An antibody Fv against a DUF3060 domain-containing protein

The target was a DUF3060 domain-containing protein from Pseudomonadaceae, and the binder was an antibody Fv.

Target sequence: MQKLMAMGALCAALATTAQAETLALDGIGNSRDVRCKGQDVAITGNANRFRLSGDCGRVEVHGSDQVVTVGNVANLEVTGGENQIEAERVGSLDVSGADHRITAQVQGDGEQPASVVLYGGSNILTLDLHGPVHLEVNGIGQQVTWRGDDPTVETSGGEHRIQRQ

Starting design: VH: QVQLVQSGAEVKKPGASVKVSCKAFGYTFTEYLIHWVRQAPGQGLEWVGWIVFNNGLTRYAQKFQGRVTMTRDTSISTAYMELSRLRSDDTAVYYCARNTSPIGFYFDSWGQGTMVTVSS VL: DIQMTQSPSSVSASVGDRVTIACQASQYVINLLNWYQQRPGKAPQLLIYAASNLHSGVPSRFSGSGSGTDFTLTINSLQPEDFATYYCQQGLVTPLTFGGGTKLEIK

All structures and binding outcomes described here were computational predictions, and none was measured. Residues were numbered sequentially along each chain.

The starting design lay across a glycine-rich surface of strands and loops. Heavy-chain CDR-H1 and CDR-H2 met target I28, G29 and N30, with CDR-H2 also reaching the target's acidic D65 and E82. CDR-H3 covered target T44, G45, N46 and S64. Light-chain CDR-L3 sat on the target loops around E82 and A98, while CDR-L1 extended to target G97, Y119 and G120. Each trial made one substitution in the parent sequence, meaning the best design up to that point, and was judged against it.

Trial 1. Light-chain Y28K put a lysine in place of a ring that had rested against target Y119 and G120. The variant ranked far lower and could not be placed reliably on the target. Either the lost ring or the added positive charge might have been responsible.

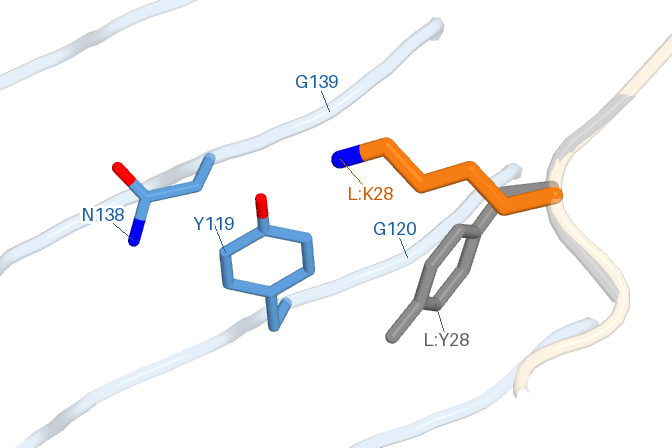
Light-chain Y28K is laid onto the earlier design's pose, with the old side chain gray, the new one orange, and target Y119, G120, N138 and G139 blue. Each close-up shows one of several predicted models, with close polar atoms joined by dashes; the discussion ignores those that don't recur across predictions.

Trial 2. Heavy-chain L33F enlarged a CDR-H1 side chain that touched target I28. This was predicted to impair binding, and no dependable binding arrangement emerged. Since both residues were hydrophobic, the likely difficulty was the bulk or rigid shape of the ring.

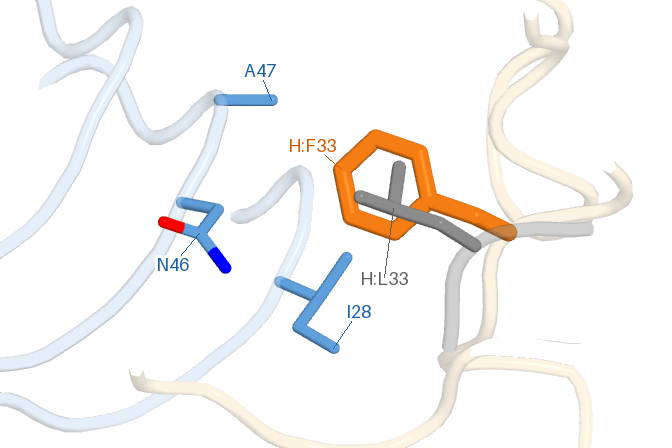
Heavy-chain L33F is shown with target I28, N46 and A47.

Trial 3. Heavy-chain R59V replaced the CDR-H2 arginine that formed salt bridges with target D65 and E82. The result was inferior by the score, and its position on the target was uncertain. A short, nonpolar valine could pair with neither carboxylate, which probably explained the decline.

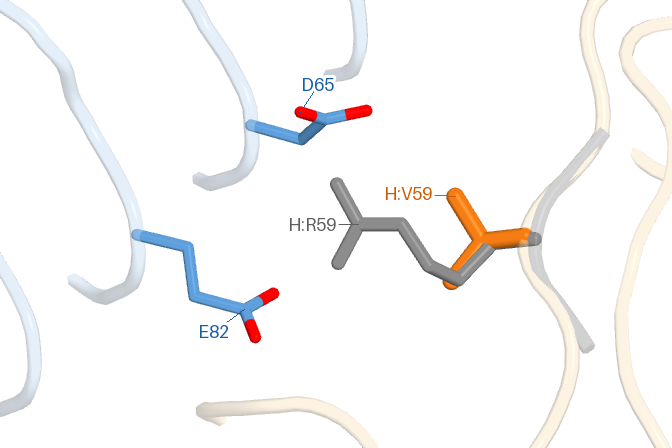
Heavy-chain R59V is shown with target D65 and E82.

Trial 4. Heavy-chain N55F exchanged a CDR-H2 asparagine, hydrogen-bonded to the backbone of target G29, for phenylalanine. The substitution was predicted to be severely damaging and gave no trustworthy model of the complex. The ring had no way to replace that bond and may also have crowded the target loop.

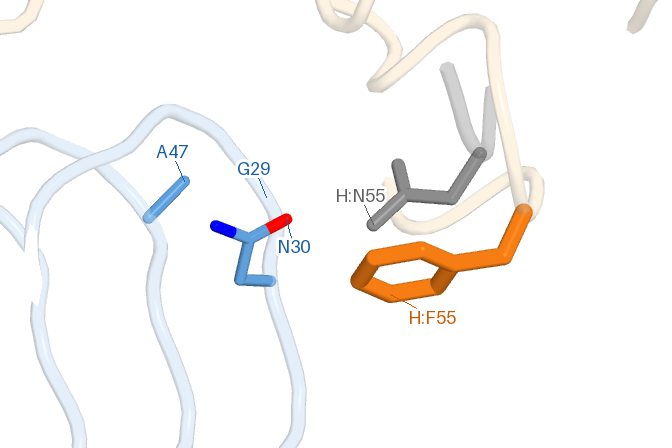
Heavy-chain N55F is shown with target G29, N30 and A47.

Trial 5. Heavy-chain F105S put a small polar residue in CDR-H3 where a ring had lain against target N46 and S64. It ranked higher and became the parent sequence. The serine only grazed target N46, while heavy-chain L33 gained contact with that residue and heavy-chain G104 lost its backbone hydrogen bond to it. These contacts did not readily explain the gain, although a hydroxyl may have suited the polar patch better than a bare ring.

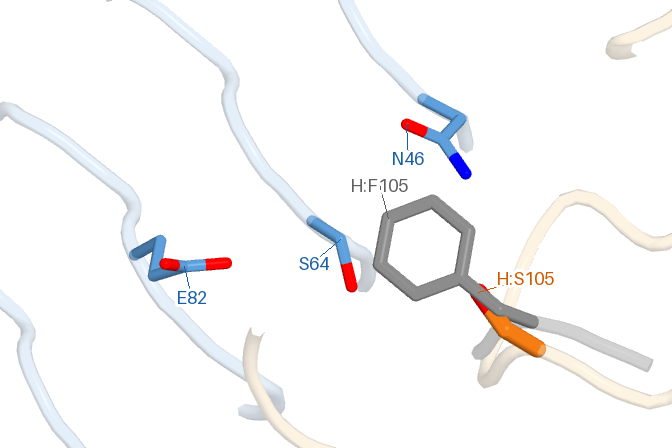
Heavy-chain F105S is shown with target N46, S64 and E82.

Trial 6. Light-chain Y28R introduced arginine for the tyrosine beside target Y119 and G120. Predicted binding was greatly impaired, and the complex could not be modelled with confidence. The resemblance to the lysine result suggested that a long, positively charged side chain was unwelcome here.

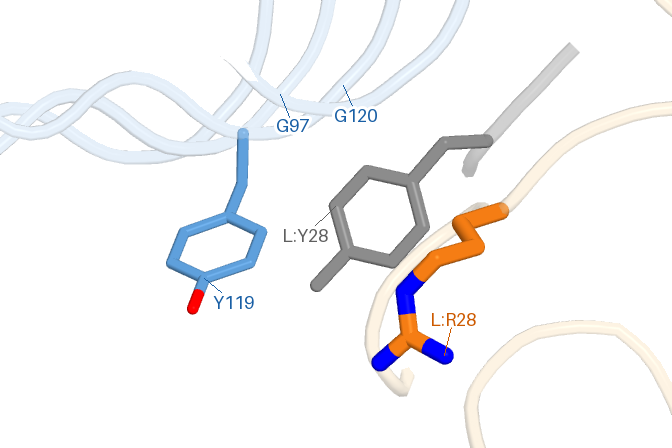
Light-chain Y28R is shown with target G97, Y119 and G120.

Trial 7. Light-chain Y28N replaced the same tyrosine, in contact with target Y119 and G120, with a small neutral amide. It was predicted to be tolerated, but brought no gain and was not kept. The asparagine made no lasting contact, and light-chain I30 lost its contact with target G97. The ring therefore seemed dispensable, pointing to charge as the likelier problem with lysine and arginine.

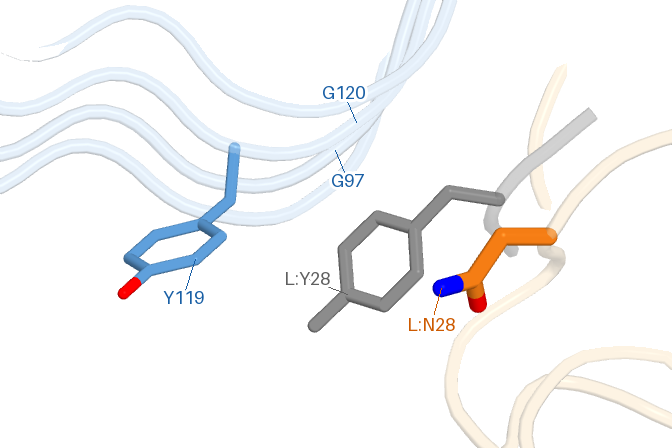
Light-chain Y28N is shown with target G97, Y119 and G120.

Trial 8. Light-chain Y28I placed a branched hydrocarbon where the tyrosine had met target Y119 and G120. The variant ranked about level with the parent sequence, which was retained. Isoleucine still touched target Y119 yet fared much as asparagine had, so that contact apparently contributed little.

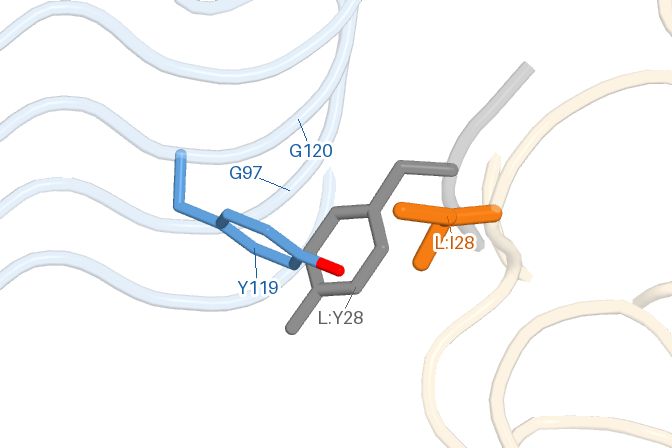
Light-chain Y28I is shown with target G97, Y119 and G120.

Trial 9. Heavy-chain R59A shortened the arginine bridging target D65 and E82 to a methyl group. This design was far inferior by the score and had no convincing placement on the target. Together with the valine result, it suggested that the acidic pair needed the charge and reach of arginine.

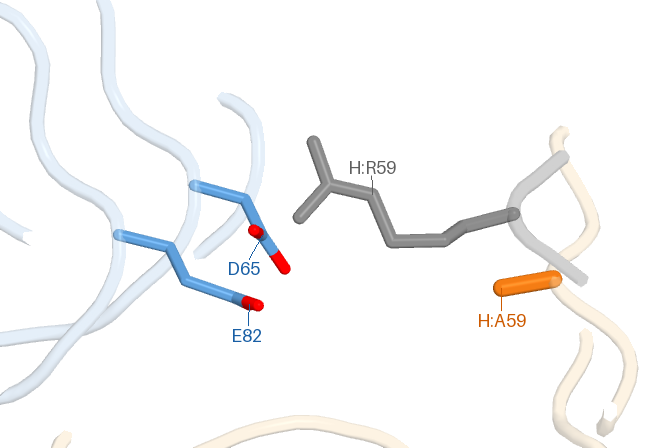
Heavy-chain R59A is shown with target D65 and E82.

Trial 10. Light-chain N53T altered a CDR-L2 residue that had no persistent contact with the target. The ranking hardly moved, and the parent sequence stood. Threonine also stayed clear of the target, presumably leaving it little influence on recognition.

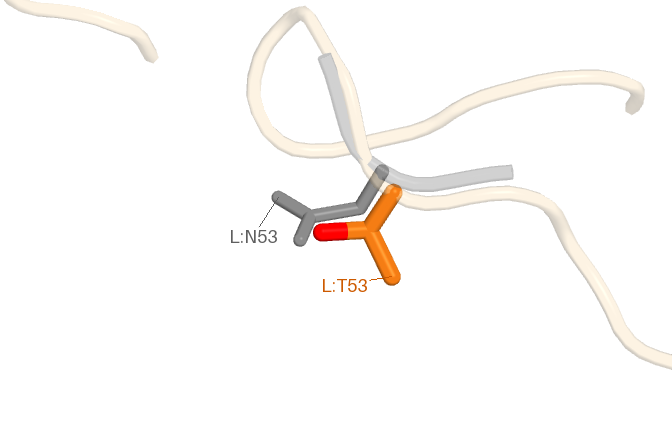
Light-chain N53T is shown with no target residue near enough to be drawn.

Trial 11. Light-chain T94S removed a methyl group from a CDR-L3 residue that leaned on target E82 and hydrogen-bonded to it through both backbone and side chain. The substitution was predicted to be neutral and was not carried forward. Serine lost the packing but kept both kinds of hydrogen bond, implying that the methyl group mattered little.

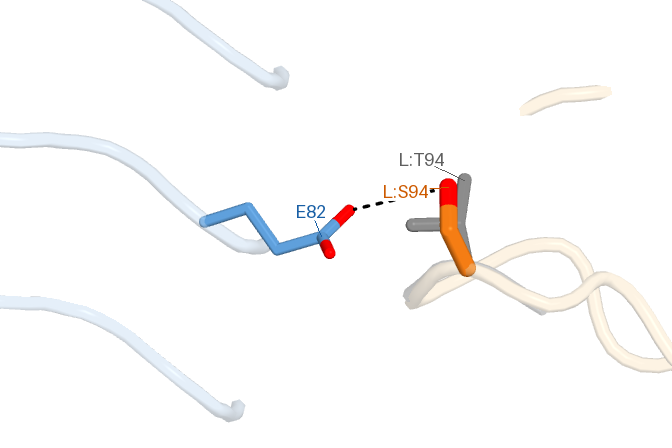
Light-chain T94S is shown with target E82.

Trial 12. Heavy-chain N54D turned a CDR-H2 amide, hydrogen-bonded to the backbone of target I28, into a carboxylate of similar shape. It ranked far lower, leaving the binding geometry unresolved. If the asparagine had donated its hydrogen bond to a backbone carbonyl, aspartate could not have done the same. A negative charge may also have been unfavorable at a site that included acidic residues.

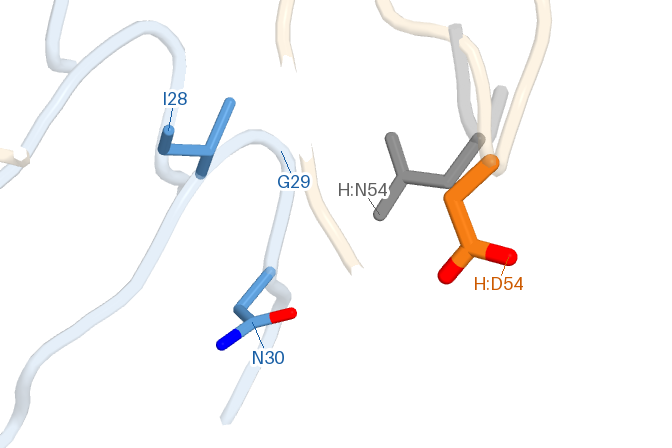
Heavy-chain N54D is shown with target I28, G29 and N30.

Trial 13. Heavy-chain W50R substituted arginine for a CDR-H2 tryptophan that lay against target D65. It was predicted to improve binding and joined heavy-chain S105 in the parent sequence. The arginine formed a salt bridge with target D65, while heavy-chain V52 and N54 gained contacts with target A47 and G29, respectively. A complementary charge probably suited the carboxylate better than an aromatic ring, and removing the ring may have let the loop settle closer.

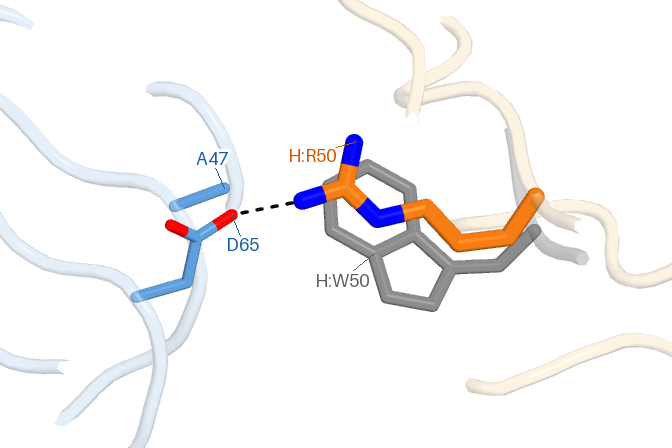
Heavy-chain W50R is shown with target A47 and D65.

Trial 14. Heavy-chain T100M lengthened a CDR-H3 side chain that only brushed target I28. The variant was about equal by the score and was set aside. Methionine touched that residue just as lightly, so its extra hydrophobic surface apparently went unused.

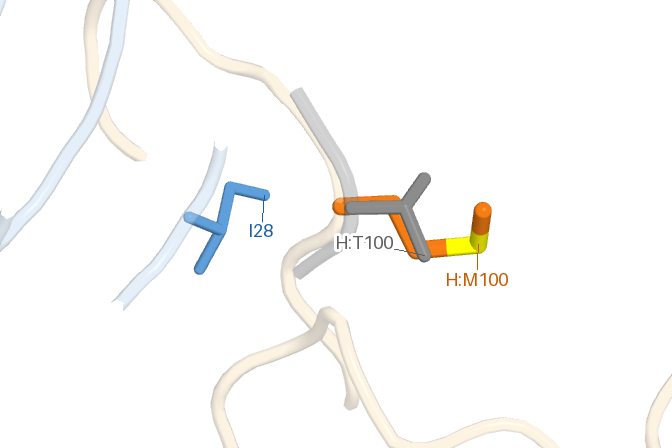
Heavy-chain T100M is shown with target I28.

Trial 15. Light-chain L92M offered a more flexible side chain in place of the leucine covering target G80, G81, G97 and A98. Predicted binding was essentially unchanged, and leucine stayed. Methionine kept these contacts except the one with target G81, suggesting that either nonpolar residue could cover the small loop residues adequately.

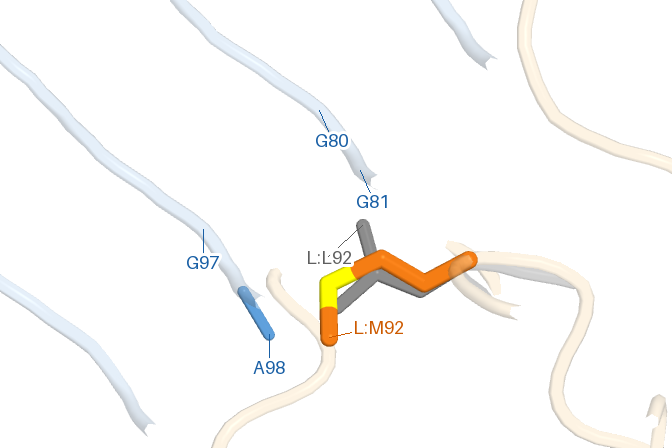
Light-chain L92M is shown with target G80, G81, G97 and A98.

Trial 16. Heavy-chain S105Y put tyrosine in place of the serine that scarcely reached target N46. The substitution was predicted to be advantageous and was kept. Tyrosine lay against target N46 and S64, as the original phenylalanine had. Since serine had outranked phenylalanine and tyrosine outranked serine, the position plausibly benefited from a hydroxyl group, and further from a ring that carried one. No hydrogen bond was identified to confirm this reading.

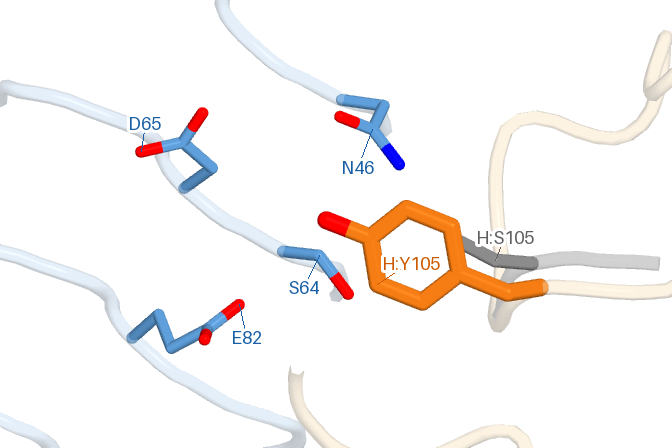
Heavy-chain S105Y is shown with target N46, S64, D65 and E82.

The best design overall differed from the start by heavy-chain W50R and F105Y, the latter reached by way of serine. It ranked far higher than the starting design, although its interface was predicted with only moderate confidence.

Final design: VH: QVQLVQSGAEVKKPGASVKVSCKAFGYTFTEYLIHWVRQAPGQGLEWVGRIVFNNGLTRYAQKFQGRVTMTRDTSISTAYMELSRLRSDDTAVYYCARNTSPIGYYFDSWGQGTMVTVSS VL: DIQMTQSPSSVSASVGDRVTIACQASQYVINLLNWYQQRPGKAPQLLIYAASNLHSGVPSRFSGSGSGTDFTLTINSLQPEDFATYYCQQGLVTPLTFGGGTKLEIK

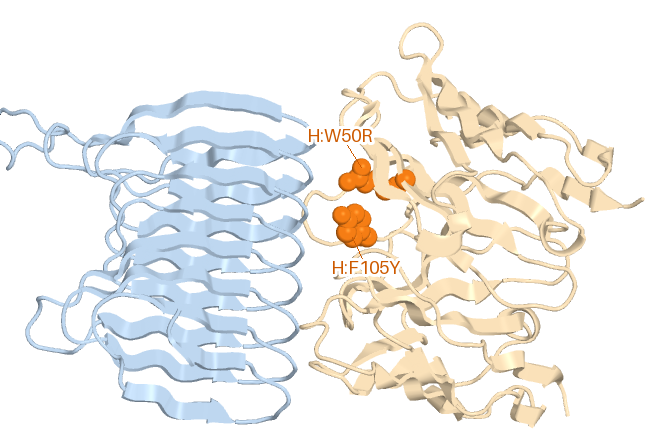
The whole final complex is shown with the target pale blue, the binder pale orange, and the side chains that differ from the start as orange spheres.

Taken together, the predictions favored a binder that matched the target's acidic residues and accessible backbone. They favored arginines at heavy-chain positions 50 and 59, the first facing target D65 and the second both D65 and E82, and asparagines at heavy-chain 54 and 55 for the backbone of target I28 and G29. Tyrosine was preferred at heavy-chain 105, over target N46 and S64, and leucine at heavy-chain 33, beside target I28. Light-chain position 94 accepted threonine or serine for hydrogen bonding to target E82, light-chain 92 accepted leucine or methionine, and light-chain 28 accepted each uncharged residue tried. Heavy-chain P102 and I103 and light-chain I30 and V93 supplied further nonpolar contacts but were never varied. The predictions argued against positive charge at light-chain 28, phenylalanine at heavy-chain 33 or 55, aspartate at heavy-chain 54, and small nonpolar replacements for heavy-chain R59.